The target is a putative alpha-N-acetylgalactosamine-specific lectin-like protein from Aspidochirotida.

Target sequence: MKRPNVITHLLLVLNATYVASSLLDVCHTCRSPWLHFDNNCYLFVDIPSNFTEAELFCQEMSDCDRPSHLASIHSVEEHTFIVETMLKLWRNDTADLQAWIGRSQPGTLTPAAWTDETSTGYDLTYPSNVDSTSTWFHTYCYQDLRFVCKK

Starting minibinder sequence: MRPRISREAYNRLSPRLRRFTDTLEEFEASGAETGDPEADYAVVQRRFEPRDAAEEARRRRAA

Predicted structure:
Amino acid sequence: MKRPNVITHLLLVLNATYVASSLLDVCHTCRSPWLHFDNNCYLFVDIPSNFTEAELFCQEMSDCDRPSHLASIHSVEEHTFIVETMLKLWRNDTADLQAWIGRSQPGTLTPAAWTDETSTGYDLTYPSNVDSTSTWFHTYCYQDLRFVCKK
Amino acid sequence: MRPRISREAYNRLSPRLRRFTDTLEEFEASGAETGDPEADYAVVQRRFEPRDAAEEARRRRAA
Repeated sequence: MKRPNVITHLLLVLNATYVASSLLDVCHTCRSPWLHFDNNCYLFVDIPSNFTEAELFCQEMSDCDRPSHLASIHSVEEHTFIVETMLKLWRNDTADLQAWIGRSQPGTLTPAAWTDETSTGYDLTYPSNVDSTSTWFHTYCYQDLRFVCKK
Repeated sequence: MRPRISREAYNRLSPRLRRFTDTLEEFEASGAETGDPEADYAVVQRRFEPRDAAEEARRRRAA
């Protein structure tokens, strides 16, 4: 004699999980070639552009209710993901590998801010203490660099 | 179609970025997407690169 209760319990669990996943799936997944990390999608753009052009392009990639911007970075894990992905996708570039991220400071007296308006608590900005291959550099916005979009 | 910034913002993009945007849209519409993001990235780049190389060659000859 088998216990039918086990079968019923499994069906209830699957239904609850499936319904939650299905409701979020279309607008909360990363459509290729966007890369998934944590709860975000990233597009690595190998088209050197100035800061303003790069940010406008990222915003064009907004979808559903997900605004897209130049990438903000909020953890060492996120920073590592971005750097390692740059090296993987742009692997034949042995010079300084640089990309725009969404940190902007329009004047020296204005606090730096992310273009996606997220918190600025995590900060690896150049001025003093890090090597050139894994840090954030302030440069003039007219310089043409590859860039990373995040949504 | 993409939910996106206005036509005005699209038209402010550089010609290279507009061509790349079009390449992405064509890739999505073509159904070539495999679901492997790195492989799909390579396909998009391969479709974009001939457009970009032709424009760069034209600009060099004009200079």

All structures and binding outcomes described here are computed predictions, not measurements.

## Variant 1: positions 2, 3 and 24

The starting binder, the first template, receives Arg2→Gln + Pro3→Ala + Leu24→Lys. Its loop residues Arg2 and Pro3 only graze the target, while Leu24, in helix 2, rests on target Pro33. In terms of predicted binding, the changes make the binder far inferior to the template. No reliable bound arrangement emerges, possibly because lysine brings a charge to a nonpolar contact.

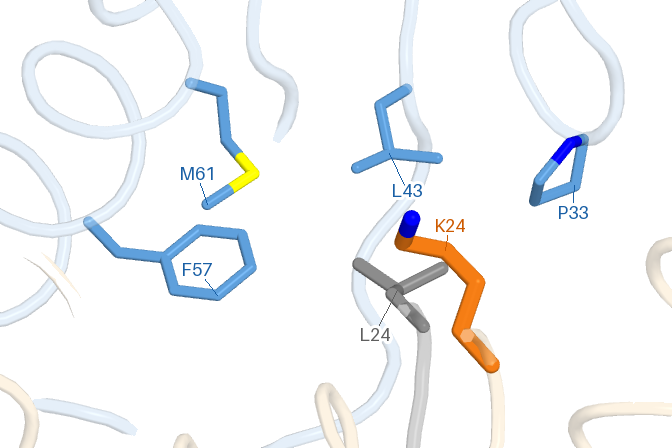
Leu24→Lys near target Pro33, Leu43, Phe57 and Met61, with the old side chain gray, the new one orange and target residues blue. Each close-up shows one of several predicted models, with close polar atoms joined by dashes; a bond that most other predictions lack is treated as absent in the text.

## Variant 2: positions 44 and 48

Val44→His + Phe48→Leu alters helix 3, where Val44 brushes target Pro33 and Phe48 lies against target Ile47. Were the binder to take on both, the expected result would be a large loss of binding. His44 presses on Pro33, while Leu48 scarcely reaches Ile47. Either a crowded, polar histidine or the reduced cover of Ile47 could be responsible.

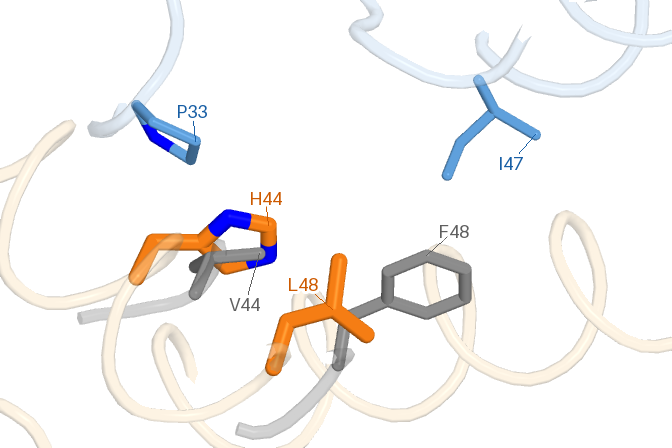
Val44→His + Phe48→Leu beside target Pro33 and Ile47.

## Variant 3: positions 27 and 41

Before Phe27→Tyr + Tyr41→Trp, binder Phe27 skims target Ser32. Binder Tyr41 touches target Pro33 and Leu89 and hydrogen-bonds to target Trp90 and the Phe44 backbone. The pair is predicted to render the binder less potent than the template. Tyr27 has no lasting contact, and Trp41 keeps only Pro33, which suggests that a larger ring cannot stand in for the phenol.

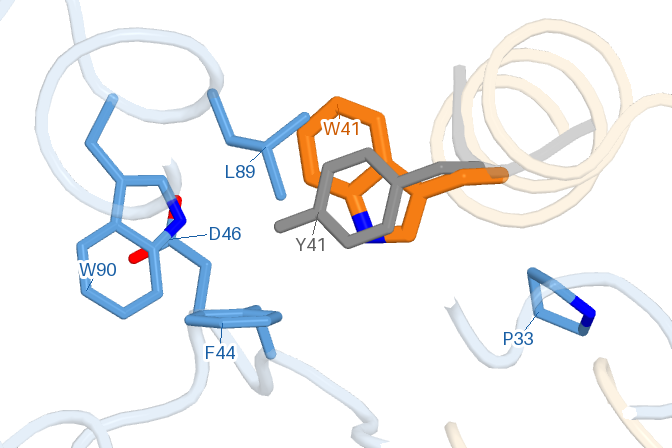
Tyr41→Trp among target Pro33, Phe44, Asp46, Leu89 and Trp90.

## Variant 4: positions 4 and 48

Arg4→Phe + Phe48→His replaces a loop arginine that grazes target Glu60 and Ser62, along with the ring on target Ile47. In the model, this seems to hurt binding. Phe4 meets target Met61 and His48 stays on Ile47, while binder Glu33 stops resting against target Arg31. These mixed shifts do not clearly explain the loss.

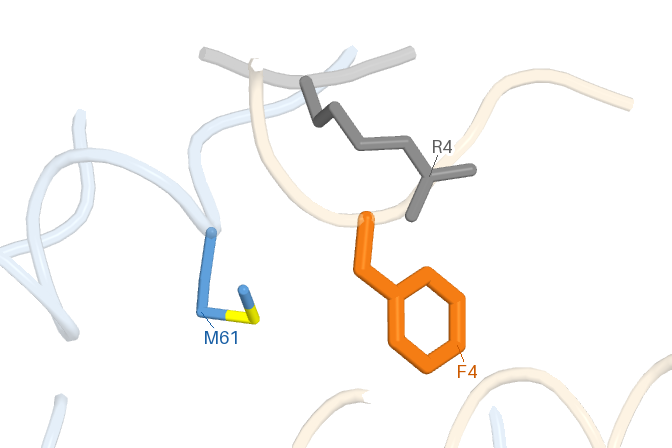
Arg4→Phe beside target Met61, with the old binder superimposed on the new pose.

## Variant 5: positions 14 and 28

Ser14→Pro + Glu28→Trp changes a loop serine that just reaches target Glu53 and a helix 2 glutamate lying against target Arg31. Once these changes are made, the binder is predicted to bind more tightly, and the variant becomes the template.

Pro14 settles against Glu53. Trp28 spans target Arg31 and Pro33 and hydrogen-bonds to the backbone of target Ser32. An indole offers a broad face to arginine and proline, and Pro14 may stiffen its loop, so either change could contribute.

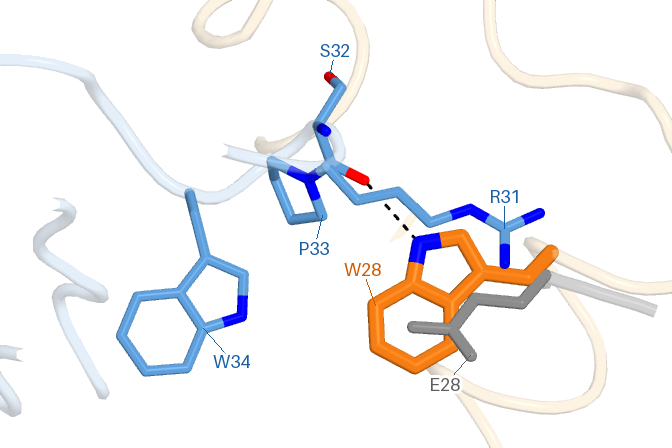
Glu28→Trp with target Arg31, Ser32, Pro33 and Trp34.

## Variant 6: positions 9 and 48

Ala9→Asp + Phe48→Glu puts acids in place of a helix 1 alanine, which brushes target Leu56 and Glu60, and the ring on target Ile47. In terms of computed binding, this leaves the binder about on par with the template. Asp9 contacts Leu56 and Glu48 still lies on Ile47, so position 48 apparently need not be aromatic.

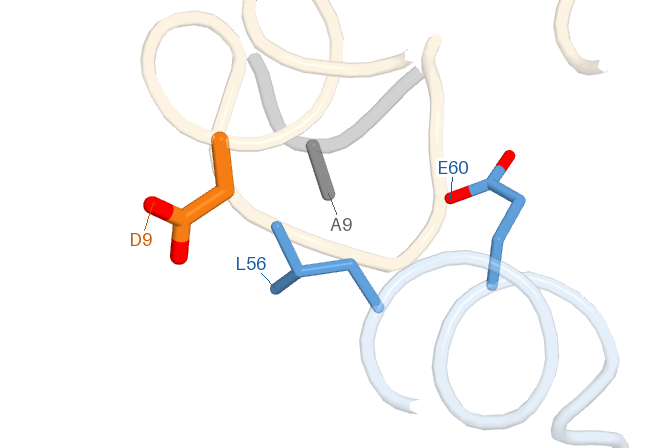
Ala9→Asp near target Leu56 and Glu60.

## Variant 7: positions 13, 40 and 41

Leu13→Met + Asp40→Asn + Tyr41→Asp involves both a loop and helix 3. Leu13 sits on target Leu56 and Phe57, Asp40 hydrogen-bonds to target Ser32, and Tyr41 engages target Phe44, Leu89 and Trp90. Were the binder to accept these changes, predicted binding would fall sharply. Met13 and Asn40 keep their partners, but Asp41 holds none, making the missing tyrosine the likeliest cause.

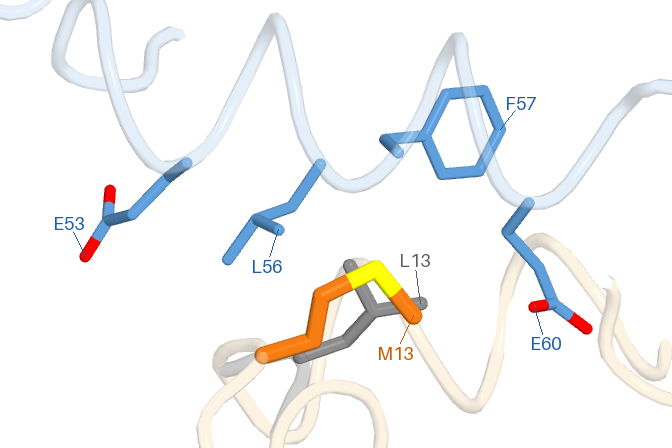
Leu13→Met among target Glu53, Leu56, Phe57 and Glu60.

## Variant 8: positions 24 and 27

Leu24→Gly + Phe27→Lys removes two nonpolar side chains from helix 2, one resting on target Pro33 and the other skimming target Ser32. By prediction, this may render the binder far less potent than the template. The model finds no dependable placement. Glycine offers Pro33 no side chain and may also loosen the helix.

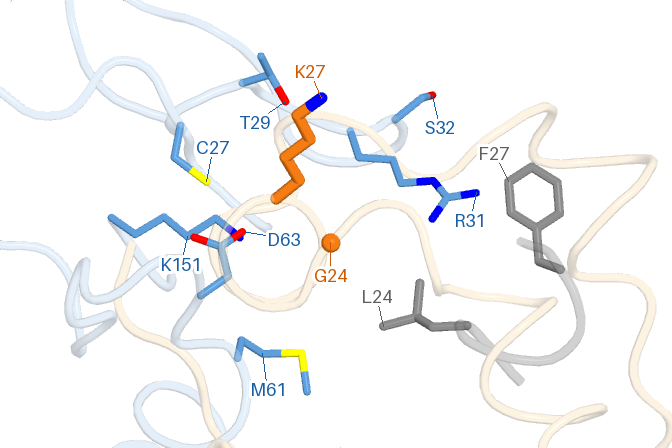
Leu24→Gly + Phe27→Lys overlaid on the template's pose, near target Arg31, Ser32 and Met61.

## Variant 9: positions 24 and 44

In Leu24→Lys + Val44→Ala, both original residues touch target Pro33, the valine only lightly. The pair seems to hurt modelled binding severely, and the complex is left poorly defined. Lys24 recurs here with a different companion, strengthening the inference that this site prefers a nonpolar residue.

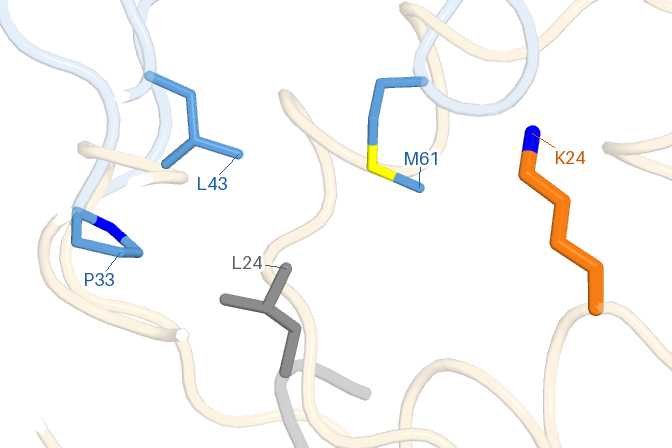
Leu24→Lys overlaid on the template's pose, near target Pro33, Leu43 and Met61.

## Variant 10: positions 17 and 36

Leu17→Phe + Asp36→Ser enlarges a helix 2 residue nestled among target Ile47, Glu53, Phe57 and Phe147, and trims a loop residue grazing target Ser32. With both in place, the binder is expected to bind much as before, and the template stays. Phe17 keeps the leucine's partners and adds target Ser49, but binder Phe20 loses target Val45. The site seems to accommodate a ring without clear benefit.

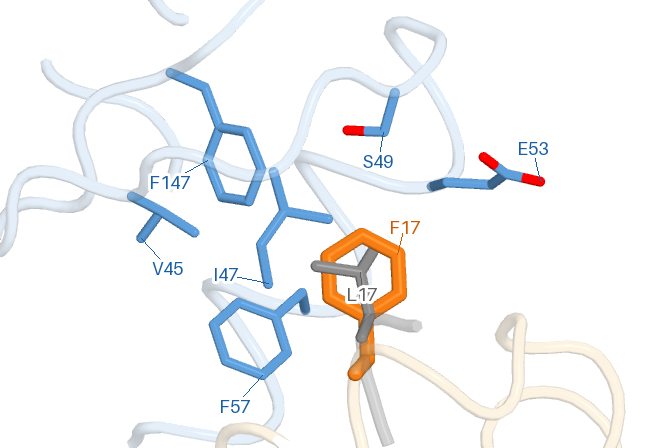
Leu17→Phe among target Val45, Ile47, Ser49, Glu53, Phe57 and Phe147.

## Variant 11: positions 20 and 24

Phe20→Leu + Leu24→Asp alters the face of helix 2, where Phe20 covers target Val45, Ile47 and Phe57 and Leu24 meets target Pro33. For predicted binding, the changes make the binder far inferior to the template. No trustworthy pose results. A smaller side chain and a new charge plausibly both weaken this hydrophobic face.

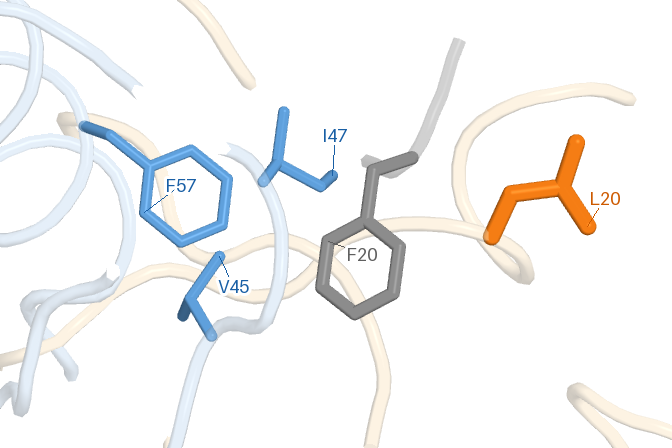
Phe20→Leu overlaid on the template's pose, with target Val45, Ile47 and Phe57.

## Variant 12: positions 9, 48 and 57

The changes are Ala9→Phe + Phe48→Tyr + Ala57→Pro. Binder Ala9 hardly reaches target Leu56 and Glu60, Phe48 lies on target Ile47, and binder Ala57, in helix 5, has no stable contact. Were the binder to take on all three, the predicted result would be improved binding, so this variant becomes the template.

Phe9 lies across target Leu56, Gln59 and Glu60, Tyr48 retains Ile47, and Pro57 remains unengaged. Binder Arg16 also gains a salt bridge to target Glu53. The surface buried by Phe9 is a plausible source of the gain, though its effect is not isolated.

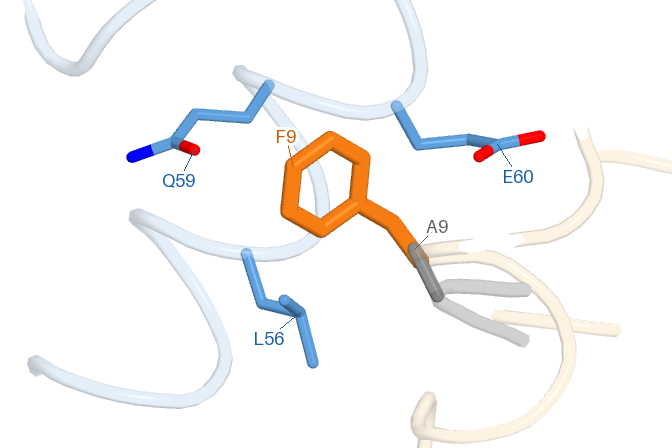
Ala9→Phe beside target Leu56, Gln59 and Glu60.

## Variant 13: positions 16 and 48

Arg16→Glu + Tyr48→Phe reverses a charge in helix 2 and removes a hydroxyl in helix 3. Both old residues touch target Ile47, and Arg16 also bonds to target Glu53 and the Pro48 backbone. The pair is predicted to leave the binder about as potent as the template, which is kept. Glu16 loses both polar links and only brushes Ile47, where Phe48 holds on. Those links may be worth little because water competes for them.

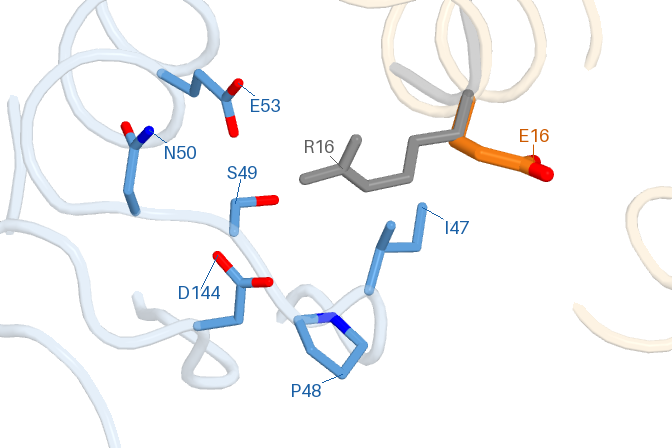
Arg16→Glu near target Ile47, Pro48 and Glu53.

## Variant 14: positions 13 and 40

Leu13→Ile + Asp40→Ser changes the loop residue on target Leu56 and Phe57 and the hydrogen-bond partner of target Ser32. As modelled, this seems to hurt binding greatly. Ser40 keeps the hydrogen bond and adds target Pro33, but Ile13 loses steady contact and the binder shifts. Branching next to the backbone may fit poorly where leucine and methionine both reach the target, although the lost charge at position 40 could also matter.

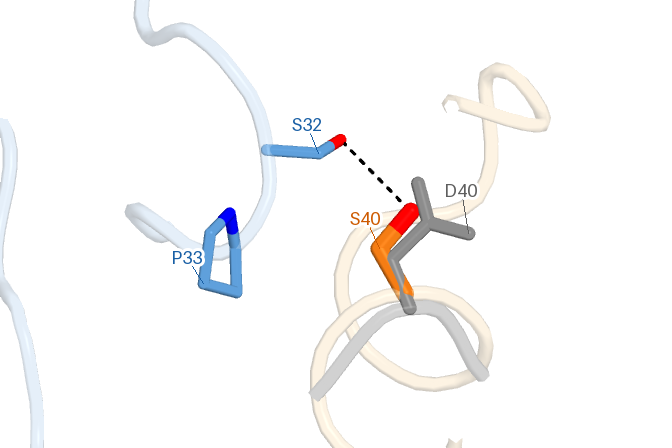
Asp40→Ser beside target Ser32 and Pro33.

## Variant 15: positions 21 and 45

Thr21→Val + Gln45→Arg replaces a helix 2 threonine touching target Met61 and a helix 3 glutamine just within reach of target Asp46. Once the pair is introduced, the binder is expected to bind more tightly, and it is carried forward as the template.

Val21 contacts target Phe57, Glu60 and Met61, while Arg45 forms a salt bridge with Asp46. Swapping a hydroxyl for a methyl probably suits the largely nonpolar patch, and arginine supplies both reach and a complementary charge. Their shares of the gain cannot be separated.

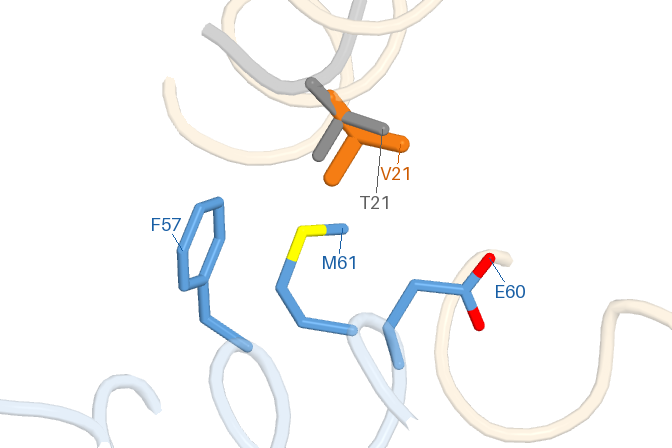
Thr21→Val among target Phe57, Glu60 and Met61.

## Variant 16: positions 20 and 41

Phe20→Pro + Tyr41→Met removes two aromatic rings. Phe20 covers target Val45, Ile47 and Phe57, and Tyr41 now lies against target Pro33, Leu43 and Asp46, hydrogen-bonding to the last. In terms of predicted binding, the variant is inferior to the template. Pro20 gives up Val45 and Met41 gives up Asp46. Proline may strain helix 2, and methionine lacks tyrosine's hydrogen-bonding hydroxyl.

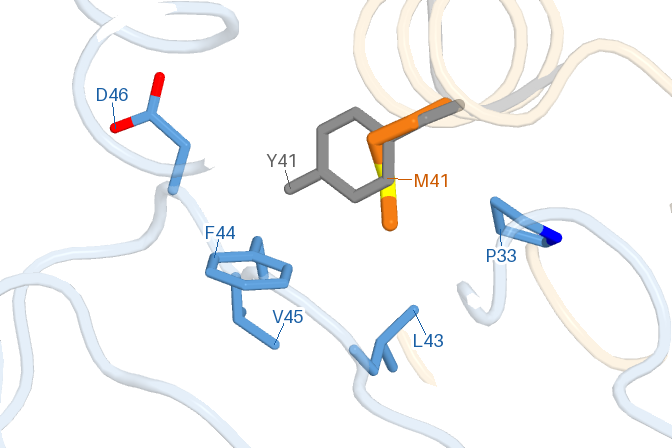
Tyr41→Met with target Pro33, Leu43, Phe44, Val45 and Asp46.

## Variant 17: positions 17 and 36

Leu17→Glu + Asp36→Glu replaces the leucine on target Ile47, Glu53 and Phe57 and the loop aspartate skimming target Ser32. Were the binder to take these on, the computed result would be a large loss of binding. The binder shifts, with Glu36 still marginal. Glu17 hydrogen-bonds to target Ser49 but leaves Ile47 and sits close to Glu53, so repulsion and lost hydrophobic contact are likely causes.

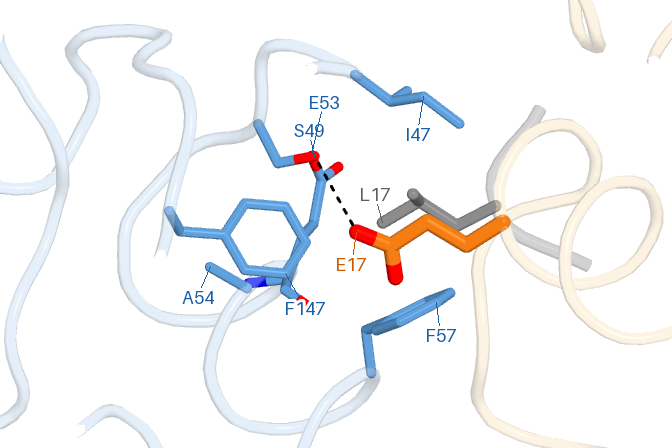
Leu17→Glu among target Ile47, Ser49, Glu53 and Phe57.

## Variant 18: positions 33, 37 and 40

Before Glu33→Arg + Pro37→Glu + Asp40→Glu, binder Glu33 forms a salt bridge from its loop to target Arg31. In helix 3, Pro37 rests on target Pro33 and Leu35, and Asp40 bonds to target Ser32. The changes are predicted to render the binder far less potent than the template. No convincing complex emerges. Arginine facing arginine, or a new charge on a nonpolar patch, could account for this.

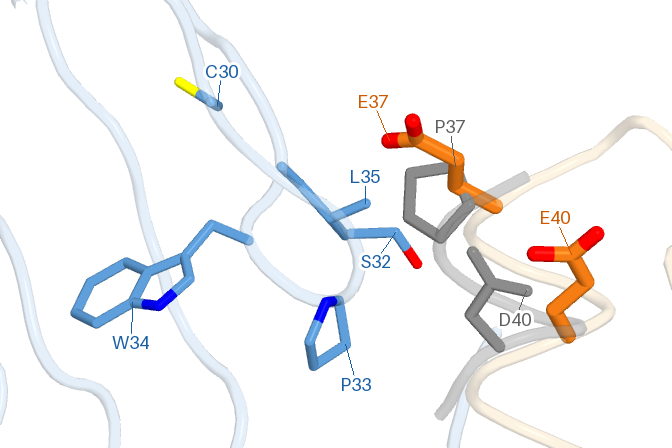
Pro37→Glu + Asp40→Glu near target Ser32, Pro33 and Leu35.

## Variant 19: positions 21, 40 and 41

Val21→Leu + Asp40→Lys + Tyr41→His alters the valine on target Phe57, Glu60 and Met61, and the hydrogen-bond partners of target Ser32 and Asp46. The combination seems to hurt predicted binding badly. The placement is too uncertain to assign contacts, though disrupting both polar anchors is a reasonable explanation.

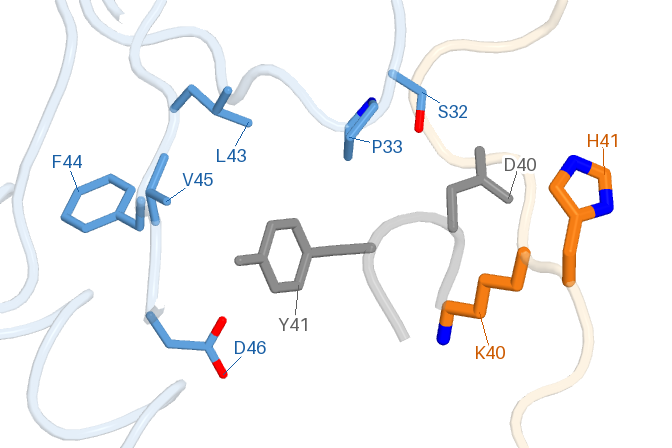
Asp40→Lys + Tyr41→His overlaid on the template's pose, near target Ser32, Pro33, Leu43 and Asp46.

## What the target favors

The best design is variant 15, which is predicted to bind far better than the start, with a confidently modelled interface. It carries Ala9→Phe + Ser14→Pro + Thr21→Val + Glu28→Trp + Gln45→Arg + Phe48→Tyr + Ala57→Pro.

Final sequence: MRPRISREFYNRLPPRLRRFVDTLEEFWASGAETGDPEADYAVVRRRYEPRDAAEEPRRRRAA

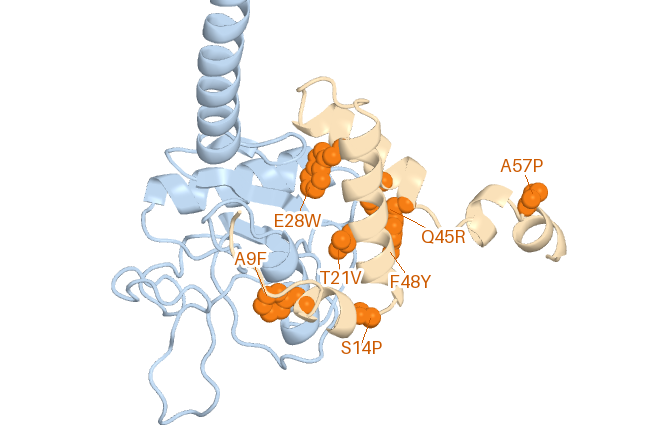
The final complex, with the target pale blue, the binder pale orange and side chains that differ from the start as orange spheres.

Because every variant combines changes, preferences at single positions are inferences. The predictions favor a nonpolar binder face of Leu13, Leu17 or Phe17, Phe20 and Val21 over target Val45, Ile47, Leu56, Phe57 and Met61, bordered by binder Phe9 and Pro14. They also favor surrounding target Pro33 with binder Leu24, Trp28, Pro37 and Tyr41, whose phenol combines packing with hydrogen bonding.

The favored polar pairs join binder Glu33 to target Arg31, binder Asp40 to target Ser32, and binder Arg45 to target Asp46. Binder positions 16 and 48 appear more tolerant. The predictions argue against charge or glycine at binder position 24, an acid at 17, isoleucine at 13, a smaller residue at 20, and replacing Tyr41.